# Side-chain swaps in an antibody Fv directed at a bacterial oxidoreductase

The target was an SDR family NAD(P)-dependent oxidoreductase from Bacillota, or possibly one domain of it: MKNILITGAANGIGYYLARQLLSEGYNVTVLDLKTDNLSSLCEEYDSLFSLTCDVRDLKQMEICVSKSVKKYGSIDCAVHNA

The starting binder was an antibody Fv: VH: QVQLVQSGAEVKKPGSSVKVSCKASGGDFRGSFFSWVRQAPGQGLEWMGSIALSSRTANYAQKFQGRVTITADESTSTAYMELSSLRSEDTAVYYCARKDQSANQHWGQGTLVTVSS VL: DIQMTQSPSSVSASVGDRVTITCRASQGTRYRVNWYQQKPGKAPKLLIYANSNLQSGVPSRFSGSGSGTDFTLTISSLQPEDFATYYCQQPGKPRTFGQGTKVEIK

Here is the predicted structure of the unmutated complex.
């Protein structure tokens, strides 16, 4: 099962990309500074994993990527939208 | 550790209402959603509805539309389900379930509601 | 609404057996299927989400697969603690459960 990581996906174009990928059967990890907008999408798709992350902070980024890999396996595609 | 503790068992008369509470401890309350699922004696699971806490948007199964209200109180970390116009077939164990943004699910212990004249 | 039909309704099996439970959706769904275990008097427990993702803490003898309208839960080697009722669920709007499959000791 493919693991797609998207930054900046709690709002705007990133949100709709995440929703589309979830609907196509991908596991999706979302990184954003604010993730509370994602609760409805989490209700709709069980394969959404969202993490609060400041992508400008390399330590936070490393931690979040590690969590995504632990949950879904290696990242097959990363979309930097933030 | 996320834990969900539901209110106690209730006996109700037909035509009345019941409001079941589900108090969450631990975890980020706002970033999750709560679902209500019931199970009549000897029967399978039946989804009733849910509330997404960030938007306070509730969704209901069509069967319960007009009789069920699902709400939440962030200050007390408590979700509620109120079912009105009770009938004998509403006798069931009512469960709350919480899903956080890490895809973890937690379930309450269940609340038996008995509707009897 | 998408109806979920499980088969079989019950399975009589021995410890060590391979058990397969199927779930069929009444129409194709873009949603993936979840699988739950329930023991008498207890709340349901999530085993598998989005067809094949194993929930944390669930033993690796549980696996899920499926596509289109046909979905499967497999227990590769049945253990004493696995005697329970199993439900599939499609997580659409509304969410719908299968009617359940009871796995009993032979």
């Amino acid at each position: 099962m493919k693991n797609i990581l998207i930054t900046g996906a709690a709002n705007g174009i990133g949100y709709y990309l995440a929703r589309q990928l979830l609907s196509e059967g991908y596991n999706v990890t979302v990184l954003d500074l604010k993730t509370d907008n994602l609760s409805s999408l989490c209700e709709e798709y069980d394969s959404l994993f969202s993490l609060t992350c400041d992508v400008r902070d390399l330590k936070q980024m490393e931690i979040c990527v590690s969590k995504s890999v632990k949950k879904y396996g290696s990242i097959d595609c990363a979309v930097h939208n933030a | 550790q996320v834990q969900l503790v539901q209110s106690g068992a209730e006996v109700k008369k037909p035509g009345s209402s019941v409001k079941v509470s589900c108090k969450a401890s631990g975890g980020d309350f706002r970033g999750s959603f709560f679902s209500w699922v019931r199970q009549a004696p000897g029967q399978g699971l039946e989804w009733m509805g849910s509330i997404a806490l960030s938007s306070r948007t509730a969704n209901y199964a069509q069967k319960f539309q007009g009789r069920v209200t699902i709400t939440a109180d962030e200050s007390t970390s408590t979700a509620y389900m109120e079912l009105s116009s009770l009938r004998s077939e509403d006798t069931a164990v009512y469960y709350c379930a919480r899903k956080d943004q890490s895809a973890n699910q937690h379930w309450g212990q269940g609340t038996l509601v008995t509707v009897s004249s | 609404d998408i109806q979920m039909t499980q088969s079989p309704s019950s399975v009589s099996a021995s410890v060590g057996d391979r058990v397969t439970i199927t779930c069929r959706a009444s129409q194709g769904t873009r949603y993936r299927v979840n699988w739950y275990q329930q023991k008498p008097g207890k709340a349901p427990k999530l085993l598998i989400y989005a067809n094949s993702n194993l929930q944390s803490g669930v033993p690796s003898r549980f696996s899920g697969s499926g596509s289109g309208t046909d979905f499967t839960l497999t227990i590769s080697s049945l253990q004493p603690e696995d005697f329970a009722t199993y439900y599939c669920q499609q997580p659409g709007k509304p969410r719908t459960f299968g009617q359940g499959t009871k796995v009993e000791i032979k």

The site ran from target Thr35 through a helix bearing Ser39, Cys42, Glu43 and Glu44, around the Asp46 loop and into the Ser50 strand, with Asn27, Lys71 and Tyr72 alongside. Initially, the heavy chain lay against the helix and strand, and its Lys99 formed a salt bridge with Asp46. The light chain met Glu43 through Asp46 and the flanking residues.

All structures and binding outcomes described here were computed by prediction rather than measured. Residues are numbered sequentially along each chain, and those not labelled heavy or light belong to the target. Each variant was built on, and compared with, the best design so far, termed the incumbent.

## 1. Heavy S54D + N59T

Predicted affinity following heavy S54D + N59T was maintained. In CDR-H2, heavy Ser54 had hydrogen-bonded to Ser39 and the Asp36 backbone, whereas aspartate bonded to Ser39 and Ser40 and packed against Asn37. Heavy position 59 lost a marginal contact with Glu43. One polar arrangement apparently substituted for another, and the starting design remained the incumbent.

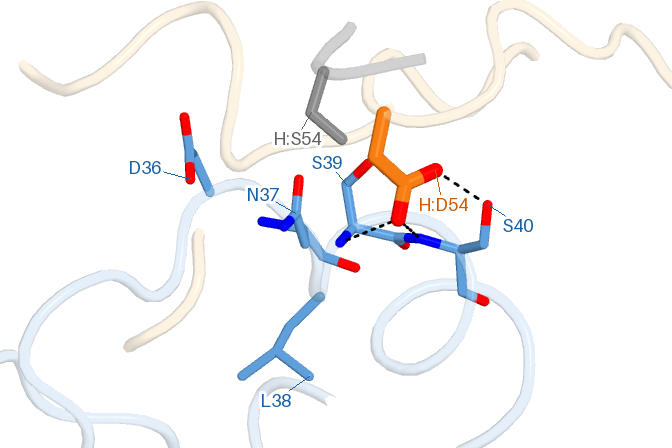
Heavy S54D beside target Asp36 to Ser40, with the old side chain gray, the new one orange and target residues blue. The close-ups each come from a single predicted structure, whose polar contacts are dashed; a bond that most other predictions lack is treated as absent in the text.

## 2. Light R30Y + R95K

With light R30Y + R95K in place, modelled binding was weaker than for the incumbent. Light Arg30 had paired with Glu44 and bonded to Tyr45, while light Arg95 had bonded to the Glu43 backbone. The variant could not be placed reliably and was discarded. Removing two arginines from an acidic patch may have been costly, but their contributions were not separated.

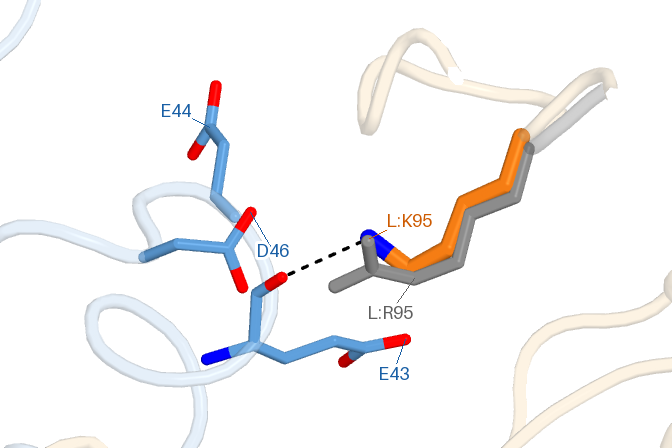
Light R95K near target Glu43, Glu44 and Asp46.

## 3. Heavy A52L + S54I + Q101L

Heavy A52L + S54I + Q101L made the binder far inferior to the incumbent in predicted binding. Heavy Ala52 had sat against Ser39 and Ser40, heavy Ser54 had bonded to Asp36 and Ser39, and heavy Gln101 in CDR-H3 had engaged Thr35 and Ser50. No dependable complex emerged, and the swaps were dropped. Added bulk in CDR-H2 may have crowded the helix, although no swap could be singled out.

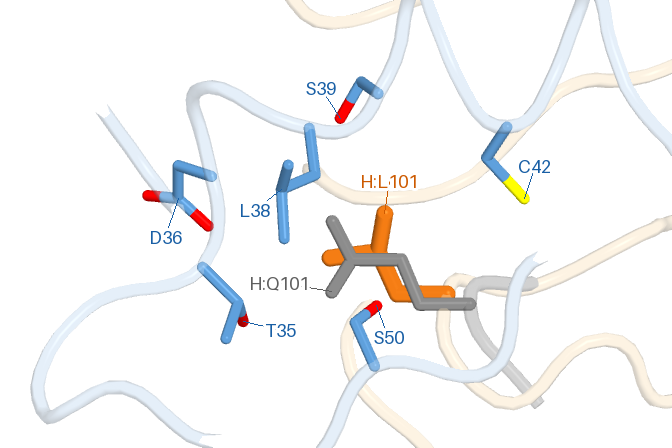
Heavy Q101L with target Thr35, Leu38, Cys42 and Ser50.

## 4. Light Y31R

For light Y31R, binding was expected to stay level with the incumbent. The CDR-L1 tyrosine had bonded to Glu44 and packed against Glu44 and Tyr45, while arginine made only a backbone hydrogen bond to Glu44. A new salt bridge between light Arg95 and Asp46 perhaps offset the lost packing. The incumbent stood.

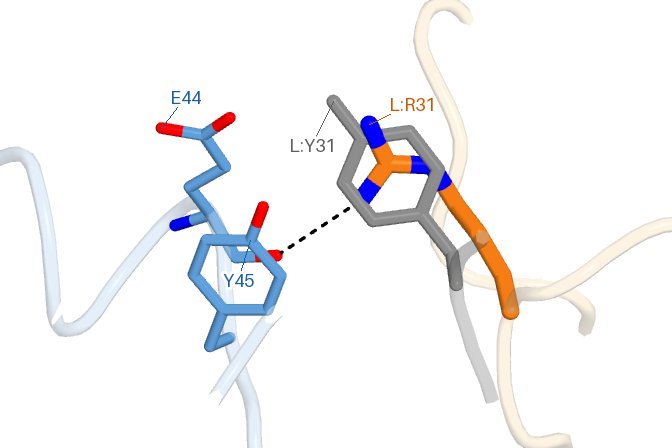
Light Y31R beside target Glu44 and Tyr45.

## 5. Heavy S32G + light S52K

Predicted affinity decreased following heavy S32G + light S52K, and neither swap was kept. The two serines had only grazed Ser39 and Met1, respectively, and the variant's position on the target was uncertain. Such slight contacts did not explain the decline.

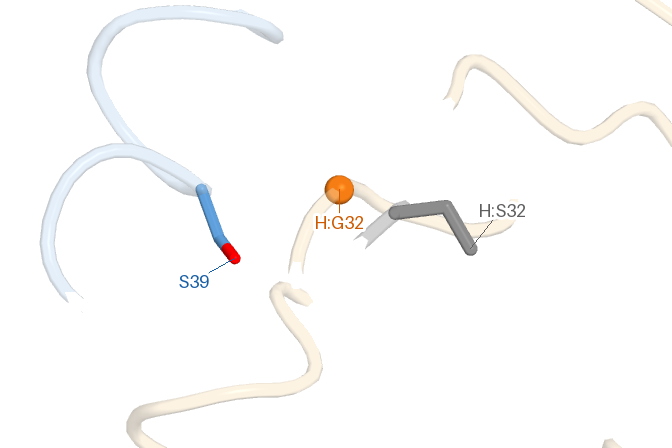
Heavy S32G near target Ser39.

## 6. Heavy S55K

With heavy S55K in place, modelled binding was about the same as for the incumbent. The serine had brushed Ser40, and lysine reached Asn37, Ser39 and Ser40 just as loosely, while heavy Ala52 lost its packing on Ser39. The added charge found no partner, and the swap was not adopted.

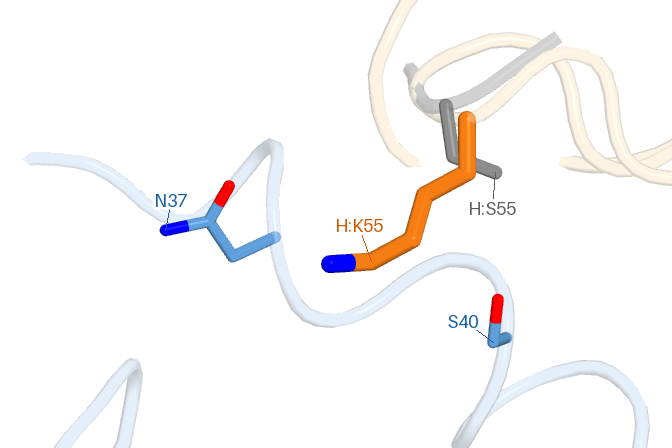
Heavy S55K near target Asn37 and Ser40.

## 7. Heavy F33Y + S54R + light R95N

Heavy F33Y + S54R + light R95N left the binder far inferior to the incumbent in computed binding. The swaps altered three contacts along the helix: heavy Phe33 against Cys42 and Glu43, heavy Ser54 at Asp36 and Ser39, and light Arg95 at the Glu43 backbone. Enlarging two of these residues while shortening the third may have spoiled the fit, but no trustworthy structure was available to show this. The variant was set aside.

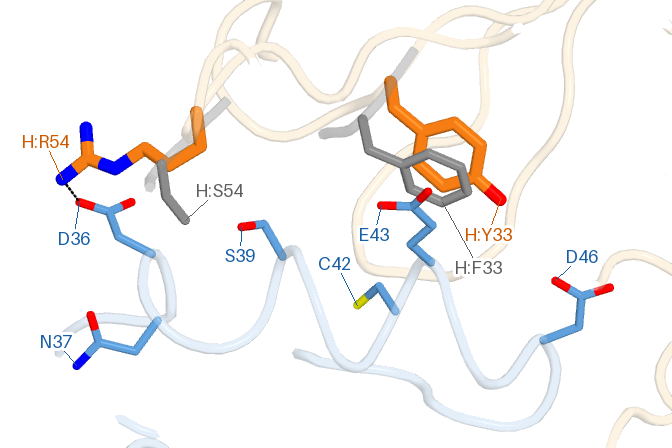
Heavy S54R and F33Y with target Asp36, Ser39, Cys42 and Glu43.

## 8. Heavy F33L + N104G

For heavy F33L + N104G, binding was expected to decrease, so the incumbent was retained. Heavy Phe33 had covered Cys42 and Glu43, whereas heavy Asn104 had no persistent target contact. The variant's placement was unresolved, and either altered packing or a more flexible CDR-H3 could have been responsible.

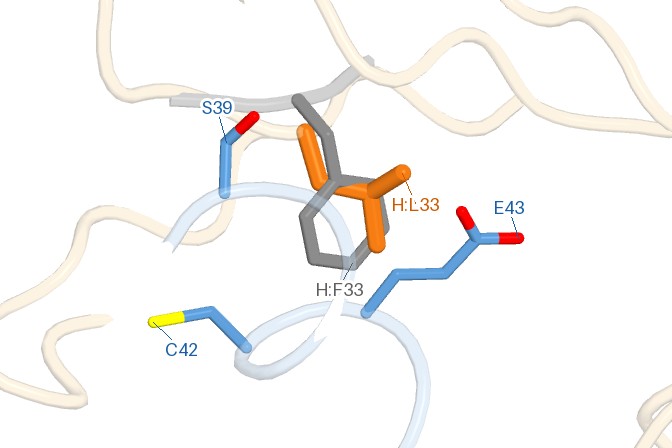
Heavy F33L beside target Ser39, Cys42 and Glu43.

## 9. Heavy S32T + F33L + light S52F

Predicted affinity following heavy S32T + F33L + light S52F was maintained, and the incumbent stayed. Heavy Leu33 kept the Glu43 contact but not Cys42, heavy Thr32 made no lasting contact, and CDR-H2 lost hydrogen bonds to Glu43 and the Asp36 backbone. Light Phe52 packed against Met1, possibly in compensation. An aromatic ring at heavy position 33 thus appeared dispensable.

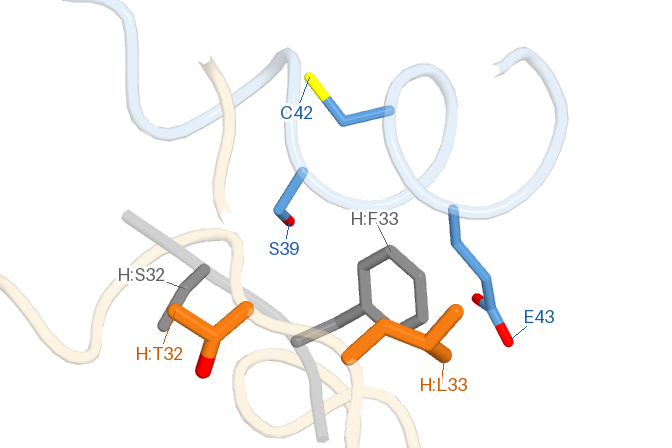
Heavy F33L and S32T near target Ser39, Cys42 and Glu43.

## 10. Heavy Q101S + light N53I

With heavy Q101S + light N53I in place, modelled binding was stronger, and this variant became the incumbent. Heavy Ser101 gave up glutamine's Thr35 contacts but bonded more extensively to Ser50 and packed against Cys42, which heavy Lys99 released. In CDR-L2, light Ile53 exchanged a hydrogen bond to Asn27 for packing on Tyr72, while light Arg32 bonded to Asn27 and Ser47. Either the strand bonding or the nonpolar contact could have contributed.

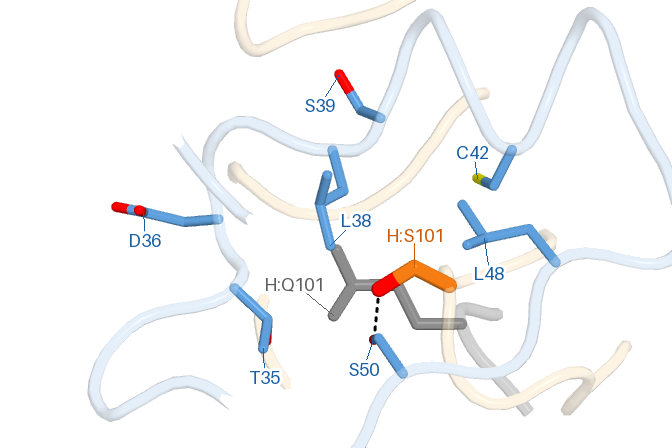
Heavy Q101S among target Thr35, Leu38, Cys42 and Ser50.

## 11. Heavy S55K + light I53N

Heavy S55K + light I53N made the binder inferior to the incumbent in predicted binding, and the pair was not kept. Heavy Lys55 remained as peripheral as the serine. Light Asn53 recovered its bond to Asn27 but lost the Tyr72 packing, and light Arg32 let go of Asn27. Cys42 passed from heavy Ser101 back to heavy Lys99. Since S55K alone had been neutral earlier, the light-chain reversion was the likelier cause in this background.

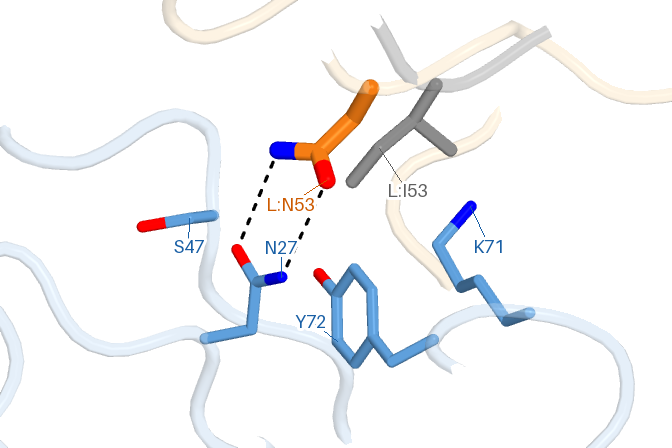
Light I53N with target Asn27, Ser47, Lys71 and Tyr72.

## 12. Heavy F33V + S101L + light Y31R

For heavy F33V + S101L + light Y31R, binding was expected to increase, and all three swaps were carried forward. Heavy Leu101 lost serine's side-chain bond to Ser50 but kept the backbone pairing and packed against Thr35, Leu38 and Cys42, a patch suited to an aliphatic group. Heavy Val33 added Ser39 to the contacts phenylalanine had made. Light Arg31 formed a salt bridge with Glu44, which tyrosine had by then only skimmed, and packed against Tyr45.

The gain could not be apportioned. It did suggest that leucine at heavy position 101 was not inherently responsible for the outcome of variant 3.

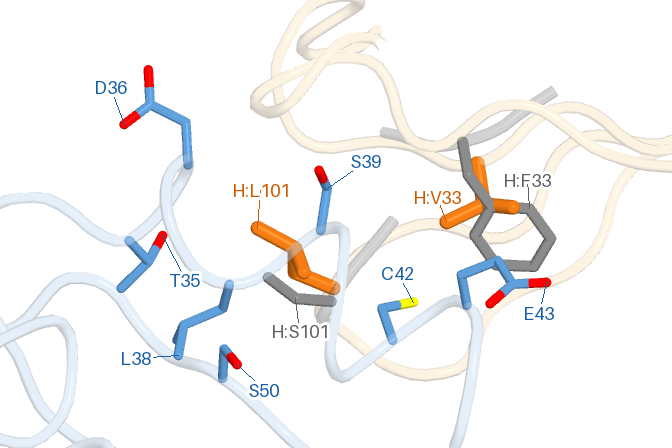
Heavy S101L and F33V with target Thr35, Leu38, Ser39, Cys42, Glu43 and Ser50.

## 13. Heavy S102E

Predicted affinity increased following heavy S102E, which entered the incumbent. Serine at this CDR-H3 position had packed against Phe49 alone, whereas glutamate also reached Leu51. No salt bridge appeared, so the benefit plausibly came from the longer side chain covering more of the nonpolar strand.

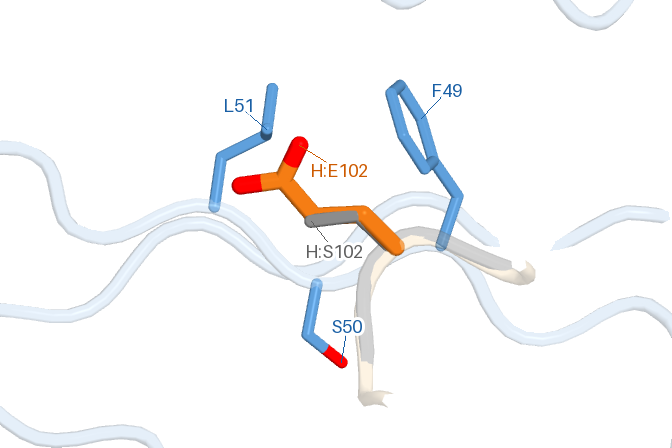
Heavy S102E against target Phe49, Ser50 and Leu51.

## 14. Heavy K99R + L101D

With heavy K99R + L101D in place, modelled binding was far weaker, and the variant was discarded. Heavy Lys99 had linked Cys42 and Asp46, and heavy Leu101 had occupied the patch around Leu38. No credible binding mode was found. Burying a carboxylate there would probably be costly, although the bulkier arginine may also have interfered.

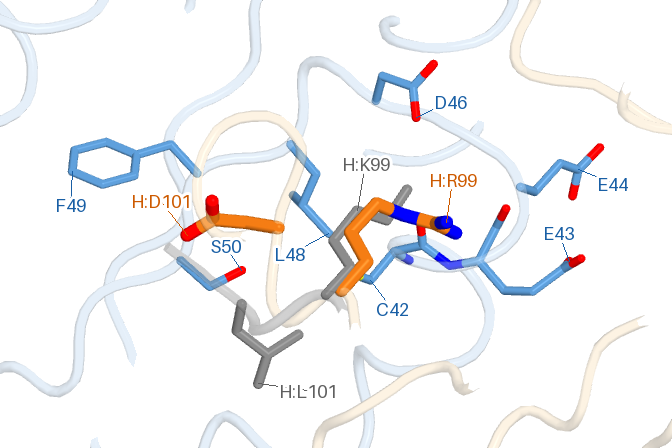
Heavy L101D and K99R, laid onto the earlier design's pose, near target Cys42, Asp46 and Ser50.

## 15. Heavy S55K + light I53N

Applied to the current incumbent, heavy S55K + light I53N made the binder superior in predicted binding, and both swaps were retained. Heavy Lys55 lost serine's bond to Ser40, but light Asn53 now bonded to Asn27 while preserving the Tyr72 packing. The backbones of heavy Leu101 and Glu102 gained bonds to Ser50 and Lys71, and light Arg32 packed against Gly25. The contrast with variant 11 suggested that the pair's value depended on the surrounding residues, perhaps through how they seated the Fv.

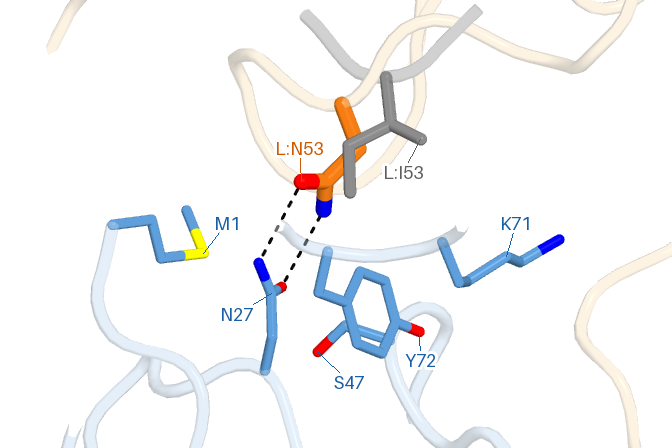
Light I53N with target Met1, Asn27, Ser47, Lys71 and Tyr72.

## 16. Heavy A52D

For heavy A52D, binding was expected to decrease sharply, and the swap was rejected. Alanine had rested lightly by Ser39 and Glu43. Aspartate formed hydrogen bonds to Ser39 and Ser40, but heavy Val33 and Leu101 both lost Cys42, and heavy Asn59 lost its bond to Glu43. A larger, negative group near Glu43 probably shifted the Fv on the helix, at a cost the new bonds did not repay.

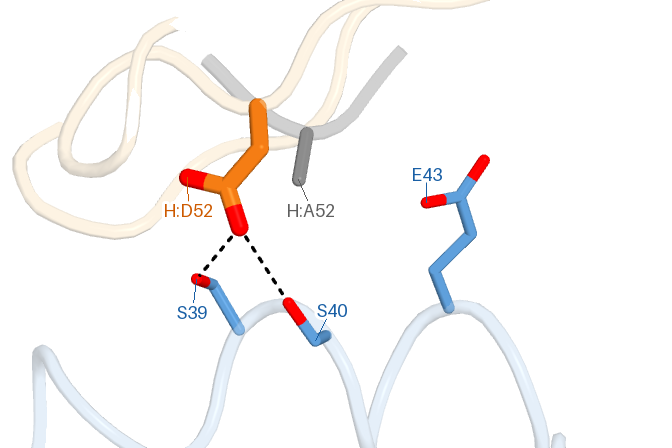
Heavy A52D beside target Ser39, Ser40 and Glu43.

## 17. Heavy S32D + A52D + light P94I

Predicted affinity fell steeply following heavy S32D + A52D + light P94I, leaving the incumbent unchanged. Neither heavy Ser32 nor light Pro94 had held a stable contact, and the new complex could not be modelled with confidence. Given variant 16, heavy Asp52 could have sufficed to cause the loss.

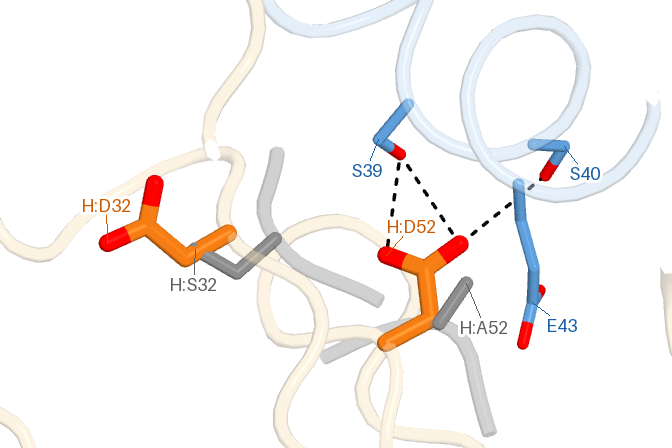
Heavy A52D and S32D near target Ser39, Ser40 and Glu43.

## 18. Light R30V

With light R30V in place, modelled binding was about the same, and the incumbent was kept. Light Arg30 no longer paired with Glu44 and merely skirted Ser23. Valine made no sustained contact, while light Arg31 gained packing on Glu24. The position appeared to have become peripheral.

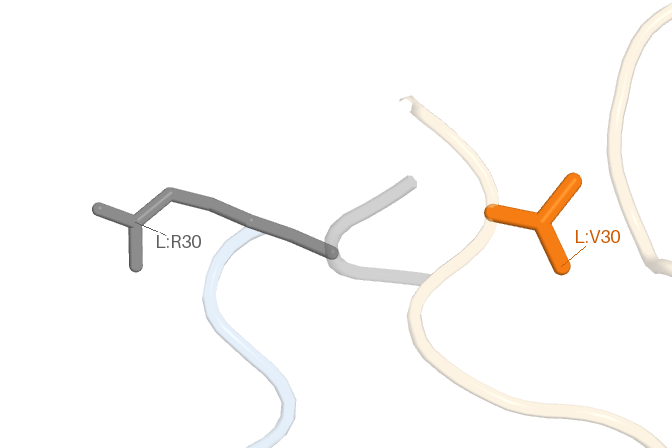
Light R30V, with the old binder laid onto the new pose and no target residue close enough to be drawn.

## The final design and the target's preferences

The best design was variant 15: VH: QVQLVQSGAEVKKPGSSVKVSCKASGGDFRGSVFSWVRQAPGQGLEWMGSIALSKRTANYAQKFQGRVTITADESTSTAYMELSSLRSEDTAVYYCARKDLEANQHWGQGTLVTVSS VL: DIQMTQSPSSVSASVGDRVTITCRASQGTRRRVNWYQQKPGKAPKLLIYANSNLQSGVPSRFSGSGSGTDFTLTISSLQPEDFATYYCQQPGKPRTFGQGTKVEIK

It differed from the start by heavy F33V + S55K + Q101L + S102E + light Y31R. Its interface was modelled with confidence, and its predicted binding was far stronger than that of the starting design.

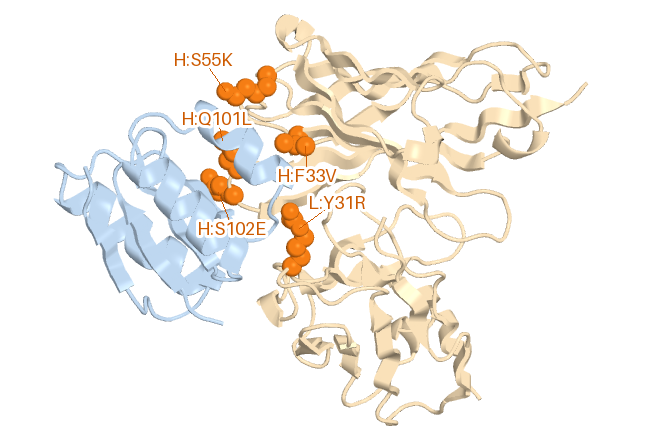
The final complex, with the target pale blue, the binder pale orange and side chains differing from the start as orange spheres.

The predictions favored an interface centered on CDR-H3. Heavy Lys99 supplied a positive charge for Asp46, and heavy Leu101 covered Thr35, Leu38 and Cys42 while pairing with the Ser50 backbone. Heavy Glu102, the only gain isolated to one swap, offered the length to span Phe49 and Leu51.

Along the helix, the predictions favored a compact nonpolar heavy Val33 and a small heavy Ala52, with polar heavy Ser50, Ser54 and Asn59 bonding to Ser39 and Glu43. In the light chain, Arg95, Asn34 and Tyr49 surrounded Asp46, and Arg32 lay against Met1 and Gly25. Light position 53 fared best when it engaged both Asn27 and Tyr72.

The clearest feature to avoid was aspartate at heavy position 52. Bulky residues at heavy positions 52 and 54, aspartate at heavy position 101, and replacement of heavy Lys99 or light Arg95 were also disfavored, though only in combination with other swaps. Overall, the predictions favored preserving the packing around Cys42 over adding hydrogen bonds that disturbed it.